# Editing an antibody Fv against Cphy_2398

The target is the UPF0102 protein Cphy_2398 from Lachnoclostridium phytofermentans.

Target sequence: MNKKVEGLTKETEAANYLSEQGYQILARNYRCRLGEIDIVARENGYLVFVEVKYRTNVEKGFPEEAITIQKQRRITNTAKYYLLVNRLPESTPCRFDVVVMLKEEIRLIKNAFDAYGS

Starting Fv, numbered sequentially along each chain: VH: EVQLVQSGAEVKKPGSSVKVSCKASGGSSSNRYISWVRQAPGQGLEWMGGIIPALGIPNYAQKFQGRVTITADESTSTAYMELSSLRSEDTAVYYCARSDVFDADTVIDSWGQGTLVTVSS VL: NFMLTQPHSVSESPGKTVTISCTRSSGLIDDDPVYWYQQRPGSAPTTVIYRNTERPSGVPDRFSGSIDSSSNSASLTISGLKTEDEADYYCQSYDFPIDRDVFGGGTKLTVL

Modelled complex:
């Protein structure tokens, strides 16, 4: 199986899971020059930017699921671009979530990091 | 169509800094991307970095990280590139270029006239 | 992290057709769009092809771009060659993982 194709399949599973959790999926694989966001959704009055992490092996505990400050900054900047292009104000309530997929288990981490993770 | 007008040529000493301006006229979209590209004498084009002026968010080529600062002033439609700790190999023509970012890909649709920066002792 | 390789120079007679290649060293040429710039001596570059095959307004239709997946390359083709086409030509693409614009080394086109 091509890793790119496997990753897309896992992102589809994450999107389906989020829909089951009451998320409205707005965009998938949103990409611009500033970076990339796996899923853009709306939930509980928030515009939610979701990073999907896929792991094949159990590893003992990273508290942050290995989202580096550089990655957080790129996601934040890409989210700002999404707001600009879609003519949404900077005051739009936003949240950054992480979905961790480990074999058959899915873990949703709401508000996993702040918008200015520099 | 959009015109990009850059500041004039400069002669600098090694170890100093230079700040080149790039003023856009005839266009007004805040979604544009302004990139900076240099060309040493007899050499090809080398990307340095860029900025989305509406967001004030720069990105930099790794080679120039720590020496280059790219900024923008939306009120004057002007972008700036500052290169510090100048060396003789920084002698080049510095271009700004504007890209349309309405879609996911960017395309450069305008180039400035270039600014010659000469670094000599 | 990839490079774009162009021939150093090409030459052809007026009225003929020339093709300038741009070969990507790693990853697929199809993964990221390719752009072409013309730079006449003493002048700033101008865009002649964007997104592989598209021409900006004002660029003659004798300029065309193409992608060849089998050779992992892009090409700029100029038909009906004119003396004013004598210039340096650069391809450019984008390395998304490391957020870097990648320029080819440039090709000097001489019109004999």
């Amino acid at each position: 199986m091509n890793k790119k194709v496997e990753g897309l399949t896992k992102e589809t599973e994450a999107a389906n899971y989020l829909s089951e959790q009451g998320y409205q999926i707005l965009a998938r694989n949103y990409r611009c020059r500033l970076g990339e966001i796996d899923i853009v959704a709306r939930e509980n009055g928030y515009l939610v930017f979701v990073e999907v992490k896929y792991r094949t092996n159990v590893e003992k505990g990273f508290p942050e699921e290995a989202i580096t400050i550089q990655k957080q900054r790129r996601i934040t900047n890409t989210a700002k671009y999404y707001l600009l292009v879609n003519r949404l104000p900077e005051s739009t309530p936003c949240r950054f979530d992480v979905v961790v997929m480990l074999k058959e288990e899915i873990r949703l981490i709401k508000n996993a990091f702040d918008a200015y993770g520099s | 169509e959009v015109q990009l007008v850059q500041s004039g040529a400069e002669v600098k000493k090694p170890g100093s800094s230079v700040k080149v301006s790039c003023k856009a006229s005839g266009g007004s979209s805040s979604n544009r991307y302004i990139s900076w590209v240099r060309q040493a004498p007899g050499q090809g084009l080398e990307w340095m970095g860029g900025i989305i002026p509406a967001l004030g968010i720069p990105n930099y080529a790794q080679k120039f990280q720590g020496r280059v600062t790219i900024t923008a002033d939306e009120s004057t439609s002007t972008a700036y590139m500052e290169l510090s700790s100048l060396r003789s190999e920084d002698t080049a023509v510095y271009y700004c270029a504007r890209s349309d970012v309405f879609d996911a890909d960017t395309v450069i649709d305008s180039w400035g006239q270039g600014t010659l920066v000469t670094v000599s002792s | 992290n990839f490079m774009l390789t162009q021939p150093h120079s090409v030459s052809e007679s007026p009225g003929k057709t020339v093709t300038i290649s741009c070969t990507r060293s790693s990853g697929l040429i199809d993964d990221d769009p390719v752009y072409w710039y013309q730079q006449r001596p003493g002048s700033a570059p101008t865009t002649v092809i964007y997104r592989n095959t598209e021409r900006p307004s004002g660029v003659p239709d004798r300029f065309s771009g193409s992608i060849d997946s089998s050779s992992n390359s892009a090409s700029l083709t100029i038909s009906g060659l004119k003396t004013e086409d004598e210039a340096d030509y650069y391809c450019q693409s984008y390395d998304f993982p490391i957020d870097r614009d990648v320029f080819g080394g440039g090709t000097k086109l001489t019109v004999l």

All structures and binding effects here are computed, not measured.

## Heavy-chain Y33→W + L55→E + light-chain P97→E

In the starting design, our first reference, heavy-chain Y33 touches target R33, heavy-chain L55 lies against target K80, Y81 and L84, and light-chain P97 has no steady partner.

The predicted effect on binding is strongly unfavorable. No reliable complex emerges, so contacts cannot explain why.

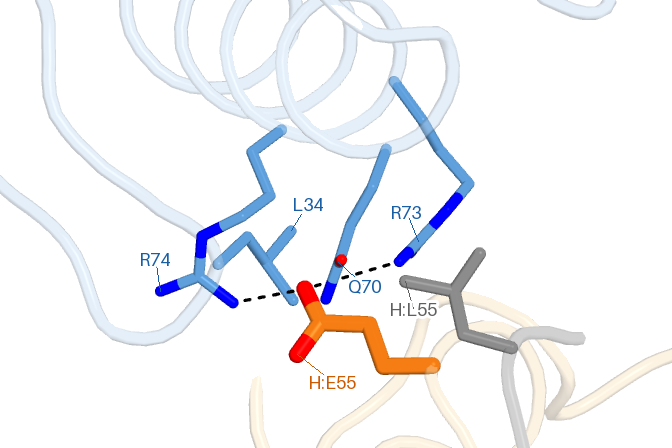
Heavy-chain L55→E with target L34, Q70, R73 and R74, the old binder overlaid on the new pose (old side chain gray, new orange, target blue). Only one of the repeated predictions is pictured each time, with dashes for its possible hydrogen bonds; the description keeps to bonds found in a majority of the models.

## Heavy-chain V101→Y + T106→W + light-chain D101→Q

Heavy-chain V101 contacts target Y81, while heavy-chain T106 touches target R33 and light-chain D101 forms a salt bridge with it.

In this variant, the modelled interaction weakens. Both new rings reach more target residues, but glutamine reduces the salt bridge to a hydrogen bond. That charge pair may matter more than added bulk.

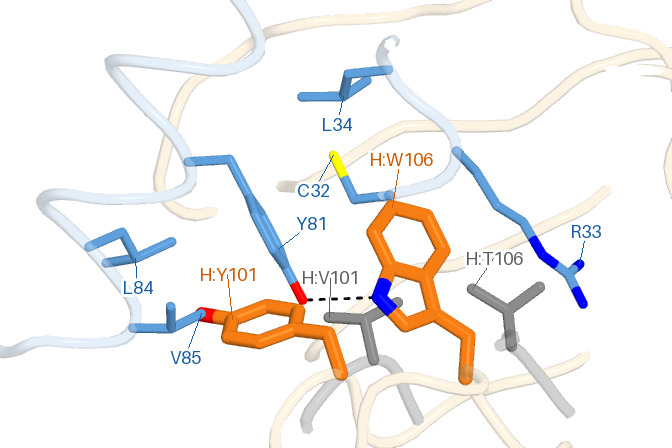
Heavy-chain V101→Y + T106→W with target C32, R33, Y81, L84 and V85.

## Heavy-chain N31→R + V101→L + light-chain D99→L

Heavy-chain N31 and V101 rest on target L84 and Y81 respectively. Light-chain D99 only grazes target R33 and R74.

The edits render the Fv stickier in the prediction, and this becomes the reference. Light-chain L99 settles against target L34, G35 and R74, a plausible hydrophobic gain. The heavy-chain positions keep their partners, although the new arginine nears the like-charged target R87.

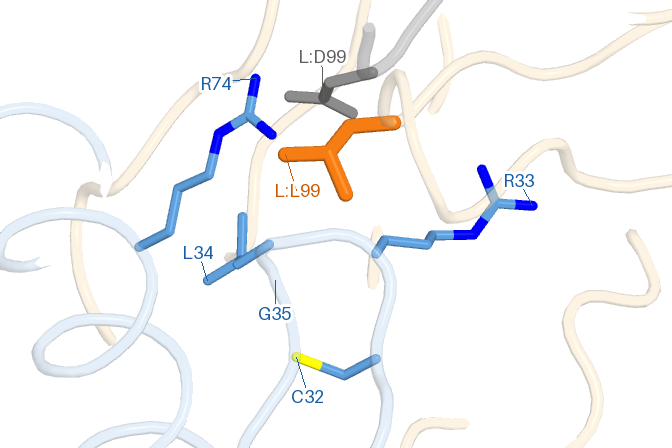
Light-chain D99→L with target R33, L34, G35 and R74.

## Heavy-chain A104→H + light-chain R100→E

Neither original residue steadily touches the target.

The pair strengthens predicted binding and is carried forward. The histidine brushes target R31, C32 and Y81, and the glutamate finds no partner, so direct contacts explain little. Swapping positive charge for negative may suit this arginine-rich site.

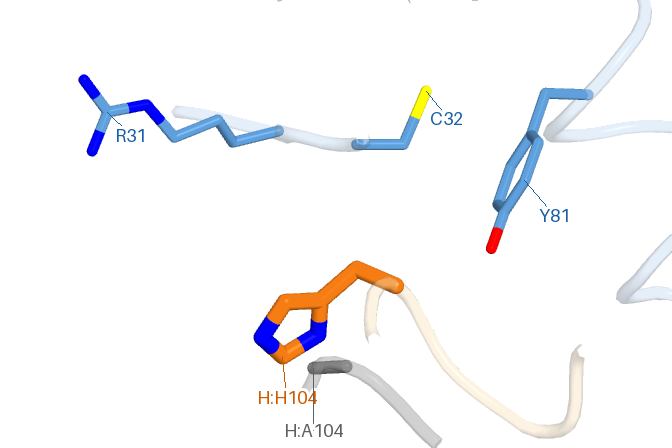
Heavy-chain A104→H with target R31, C32 and Y81.

## Heavy-chain R31→V + light-chain F96→T + D101→Q

Heavy-chain R31 touches target L84, light-chain F96 covers target R31, G35 and E36, and light-chain D101 pairs with target R33.

Introduce these edits and you get a steep decline in computed binding. Valine and threonine still make contact, but glutamine hardly reaches target R33. The lost salt bridge is again a suspect.

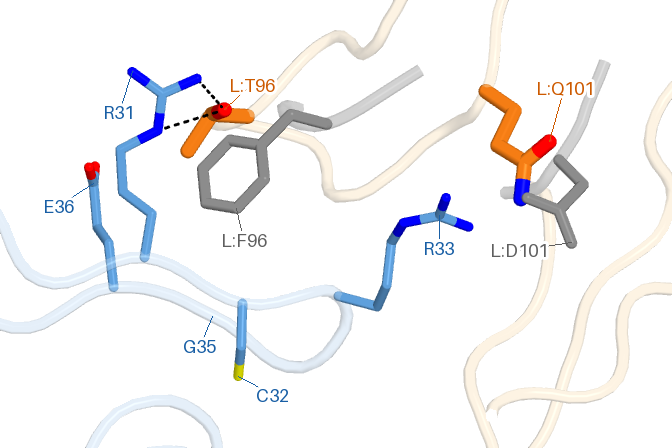
Light-chain F96→T + D101→Q with target R31, R33, G35 and E36.

## Heavy-chain I57→Y + light-chain F96→T + L99→D

Heavy-chain I57 meets target L34 and N77. Light-chain F96 covers target R31, G35 and E36, and light-chain L99 touches target L34 and R74.

This variant is predicted to be a major setback. Tyrosine hydrogen-bonds to target N77 and aspartate pairs with target R33, while threonine loses contact. The new polar bonds apparently cannot replace the lost packing.

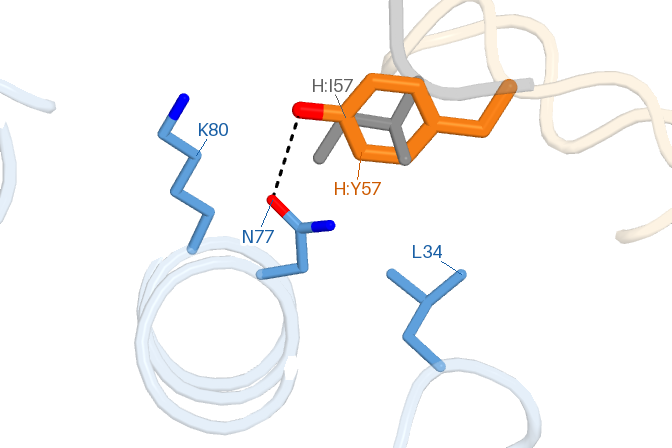
Heavy-chain I57→Y with target L34, N77 and K80.

## Heavy-chain Y33→E + light-chain D32→E + Y94→L + L99→D

Both tyrosines hydrogen-bond to target R33, light-chain D32 skims target R31, and light-chain L99 rests on target L34 and R74.

The computed effect is unfavorable, despite three new salt bridges to target R31 and R33. Losing the leucine beside target L34 may outweigh them.

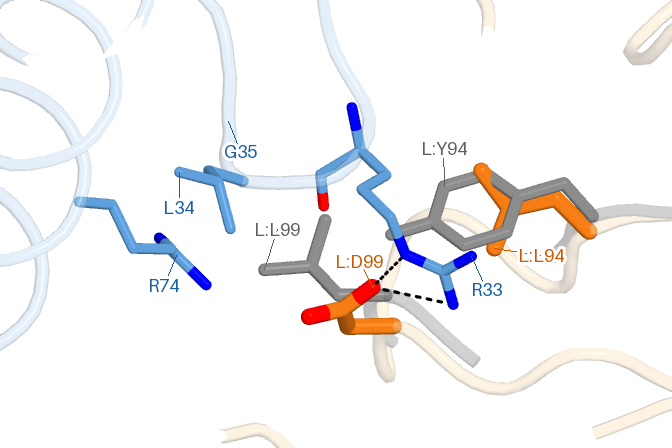
Light-chain L99→D + Y94→L with target R33, L34, G35 and R74.

## Heavy-chain T106→A + light-chain Y94→L

Both original residues touch and hydrogen-bond to target R33.

The modelled interaction is preserved, and the reference stays. Alanine loses contact and leucine scarcely reaches the arginine, suggesting that these hydrogen bonds are dispensable.

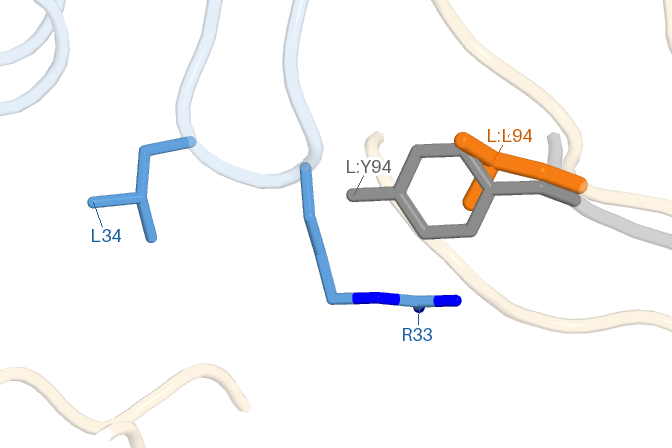
Light-chain Y94→L with target R33 and L34.

## Heavy-chain R32→P + Y33→E + D100→L + T106→V

Heavy-chain Y33 and T106 hydrogen-bond to target R33, whereas heavy-chain R32 and D100 lack steady contacts.

The Fv is predicted to be about as sticky as before, so the edits are dropped. Glutamate forms a salt bridge with target R33 and valine leans against it, perhaps an even trade.

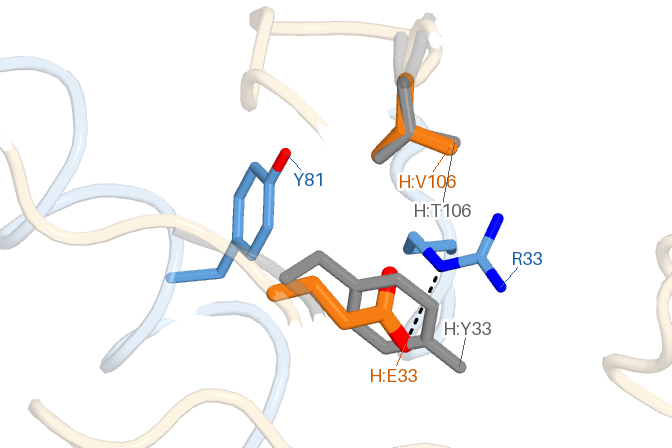
Heavy-chain Y33→E + T106→V with target R33 and Y81.

## Heavy-chain R31→E + L101→V + light-chain F96→H

Heavy-chain R31 sits by target L84 and R87, heavy-chain L101 on target Y81, and light-chain F96 over target R31, G35 and E36.

These edits leave predicted binding about unchanged and are not kept. Glutamate pairs with target R87 and histidine hydrogen-bonds to target E36, but hydrogen bonds to target R33 disappear elsewhere, possibly cancelling the gains.

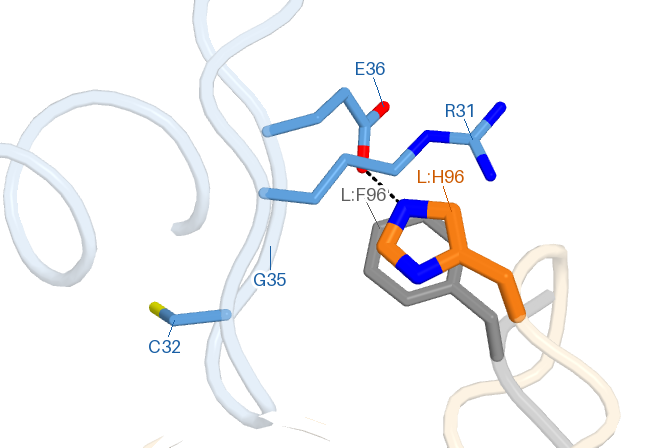
Light-chain F96→H with target R31, C32, G35 and E36.

## Light-chain D32→Q + F96→Y + P97→E

Light-chain D32 grazes target R31, which light-chain F96 covers. Light-chain P97 makes a backbone hydrogen bond to target R74.

Make these edits and you get no real shift in computed binding, so the reference stands. Tyrosine still covers target R31 and the backbone bond survives, which may explain the tolerance.

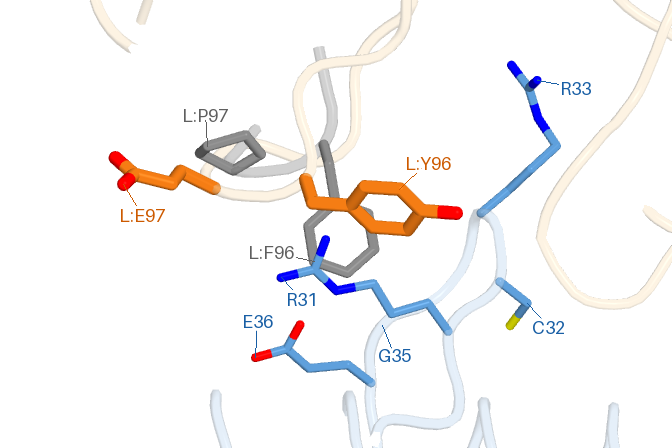
Light-chain F96→Y + P97→E with target R31, C32, G35 and E36.

## Heavy-chain S30→R + T106→A + light-chain Y94→L

Heavy-chain S30 has no steady partner. The threonine and tyrosine hydrogen-bond to target R33.

This variant is a slight predicted improvement and becomes the reference. Heavy-chain R30 reaches target L84. Because the other two edits were neutral together on the same reference, the arginine probably supplies the gain.

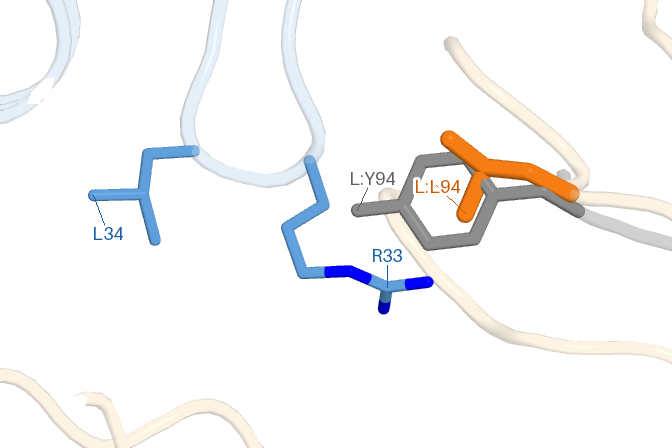
Light-chain Y94→L with target R33 and L34.

## Heavy-chain N59→Q + H104→W + light-chain L99→Q

Heavy-chain N59 skims target R33, heavy-chain H104 now touches target Y30, and light-chain L99 spans target R33, L34, G35 and R74.

The predicted effect is roughly nil, and the reference holds. Heavy-chain Q59 hydrogen-bonds to target R33 and touches target L34, while tryptophan meets target R31 and C32. These contacts may offset the looser fit of light-chain Q99.

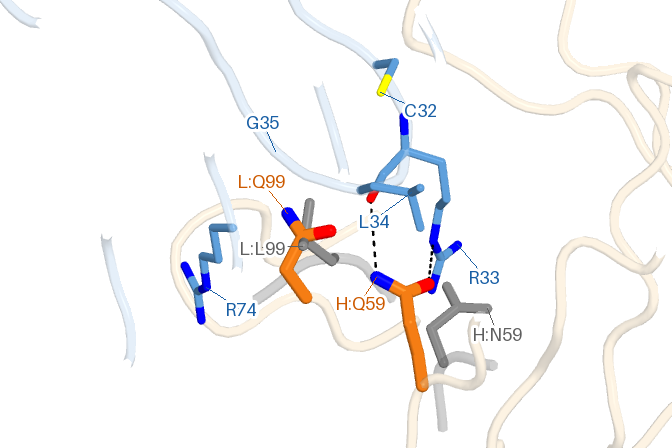
Light-chain L99→Q + heavy-chain N59→Q with target R33, L34, G35 and R74.

## Heavy-chain Y33→E + D103→L + light-chain F96→L + I98→L

Heavy-chain Y33 touches target R33, and heavy-chain D103 makes a backbone hydrogen bond to target Y81. Light-chain F96 covers target R31, G35 and E36, while light-chain I98 grazes target R74.

The edits slightly strengthen modelled binding, giving a new reference. Glutamate forms a salt bridge with target R33, heavy-chain L103 lies against target Y30 and Y82, and the light-chain leucines retain their predecessors' contacts. Leucine against two aromatic rings plausibly helps, though no edit is isolated.

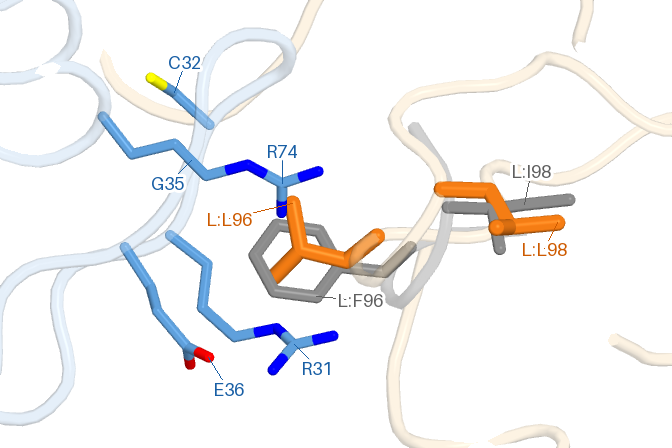
Light-chain F96→L + I98→L with target R31, G35, E36 and R74.

## Heavy-chain L55→D + light-chain P97→Q + D101→Y

Heavy-chain L55 rests on target K80 and L84. Light-chain P97 and D101 bond to target R74 and R33 respectively.

Introduce these edits and predicted binding falls sharply, with no dependable pose to inspect. Two features of earlier losses recur: an acid at heavy-chain 55 and removal of light-chain D101.

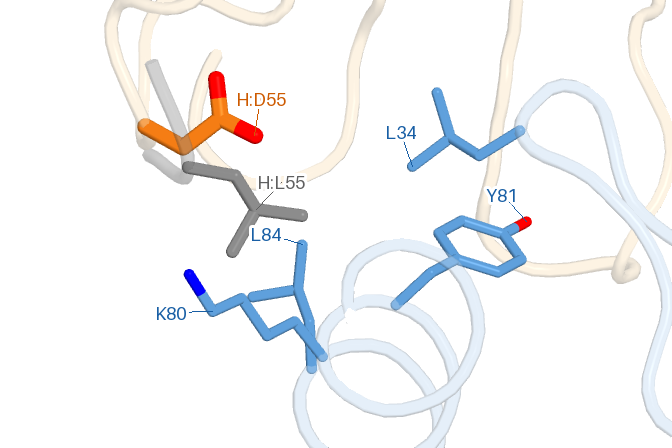
Heavy-chain L55→D with target L34, K80, Y81 and L84.

## Heavy-chain R31→Y + A54→W + H104→E + light-chain D101→Y

Heavy-chain R31 and A54 both touch target L84, heavy-chain H104 contacts target Y30 and R31, and light-chain D101 pairs with target R33.

The variant is a large computed setback. The pose shifts, heavy-chain E104 has no steady partner, and the light-chain salt bridge becomes a hydrogen bond. Tryptophan reaches target K80 and L84 but may be too bulky for alanine's place.

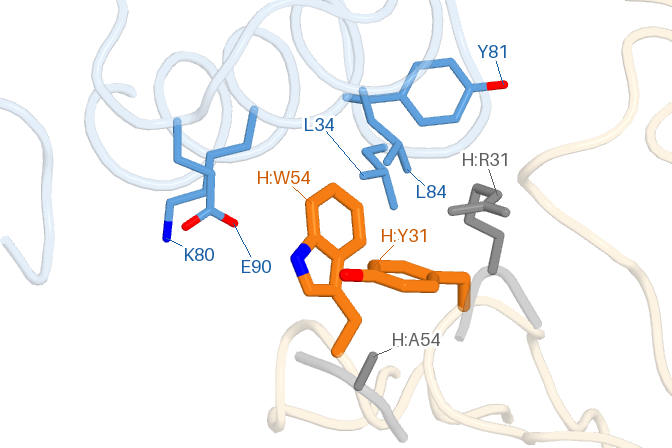
Heavy-chain A54→W + R31→Y with target K80, Y81, L84 and E90, the old binder overlaid on the new pose.

## Heavy-chain F102→L + light-chain L99→D

Heavy-chain F102 makes a backbone hydrogen bond to target Y81, and light-chain L99 touches target L34 and R74.

The predicted effect is strongly unfavorable. Aspartate pairs with target R74, but heavy-chain L102 moves to target R87 and heavy-chain R31 loses its packing. Either edit could contribute.

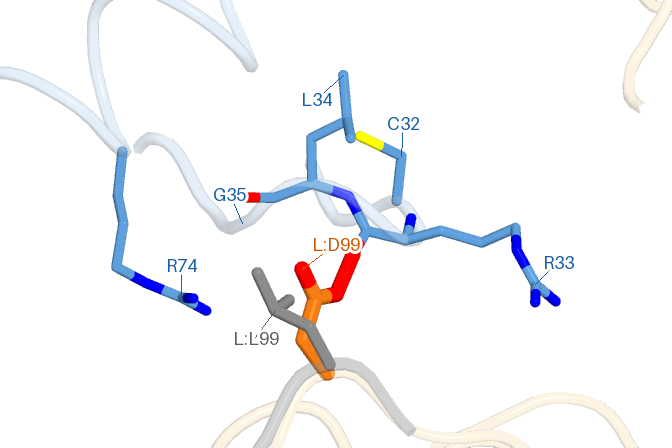
Light-chain L99→D with target R33, L34, G35 and R74.

## Heavy-chain F102→L + light-chain D30→T

Heavy-chain F102 has its backbone bond to target Y81, while light-chain D30 makes no steady contact.

The modelled interaction weakens. Leucine only brushes target V85 and R87, and neighboring heavy-chain L103 leaves target Y30. Since threonine finds no partner either, a disturbed heavy-chain loop seems the likelier cause.

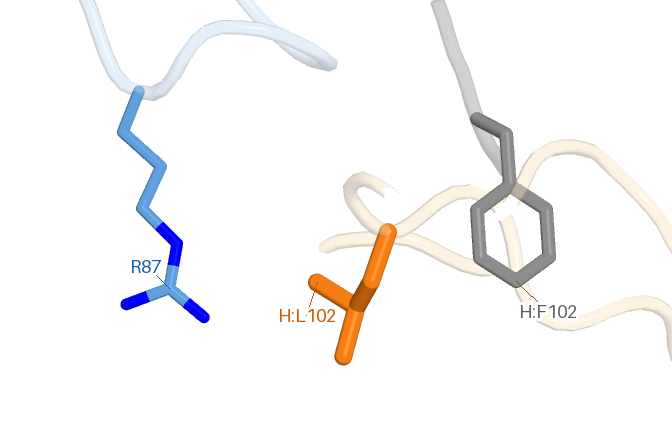
Heavy-chain F102→L with target R87, the old binder overlaid on the new pose.

## What the target wants

The best design is the reference established by heavy-chain Y33→E + D103→L + light-chain F96→L + I98→L. It also carries heavy-chain S30→R + N31→R + V101→L + A104→H + T106→A and light-chain Y94→L + D99→L + R100→E, and is predicted to bind far better than the start.

Final sequence: VH: EVQLVQSGAEVKKPGSSVKVSCKASGGSSRRREISWVRQAPGQGLEWMGGIIPALGIPNYAQKFQGRVTITADESTSTAYMELSSLRSEDTAVYYCARSDLFLHDAVIDSWGQGTLVTVSS VL: NFMLTQPHSVSESPGKTVTISCTRSSGLIDDDPVYWYQQRPGSAPTTVIYRNTERPSGVPDRFSGSIDSSSNSASLTISGLKTEDEADYYCQSLDLPLLEDVFGGGTKLTVL

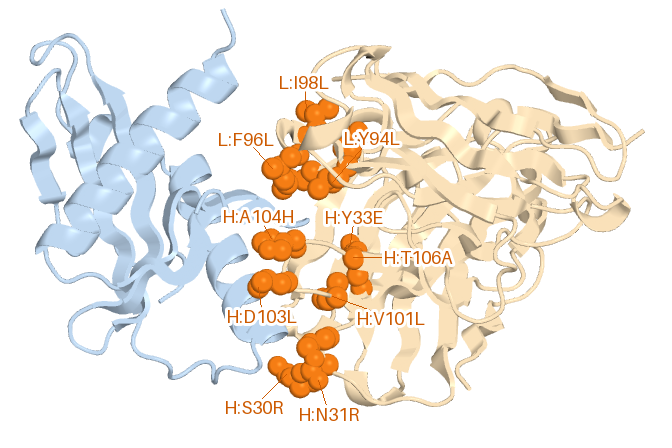
The final complex, with the target pale blue, the binder pale orange and changed side chains as orange spheres.

The predictions favor acids facing the target's arginines: light-chain D101 and heavy-chain E33 at target R33, and light-chain D32 at target R31. Around these they favor nonpolar packing, with light-chain L99 and heavy-chain I52 and I57 on target L34, heavy-chain A54, L55 and L101 along the target helix bearing K80, Y81 and L84, and heavy-chain L103 on target Y30 and Y82. Light-chain 96 accepts leucine or a ring.

Because edits came in groups, the cautions are inferences. Predicted binding falls in every variant that replaces light-chain D101, restores aspartate at light-chain 99, or puts threonine at light-chain 96, an acid at heavy-chain 55 or leucine at heavy-chain 102. Overall, the predictions favor keeping the central salt bridge to target R33 and adding charge only where the surrounding hydrophobic contacts survive.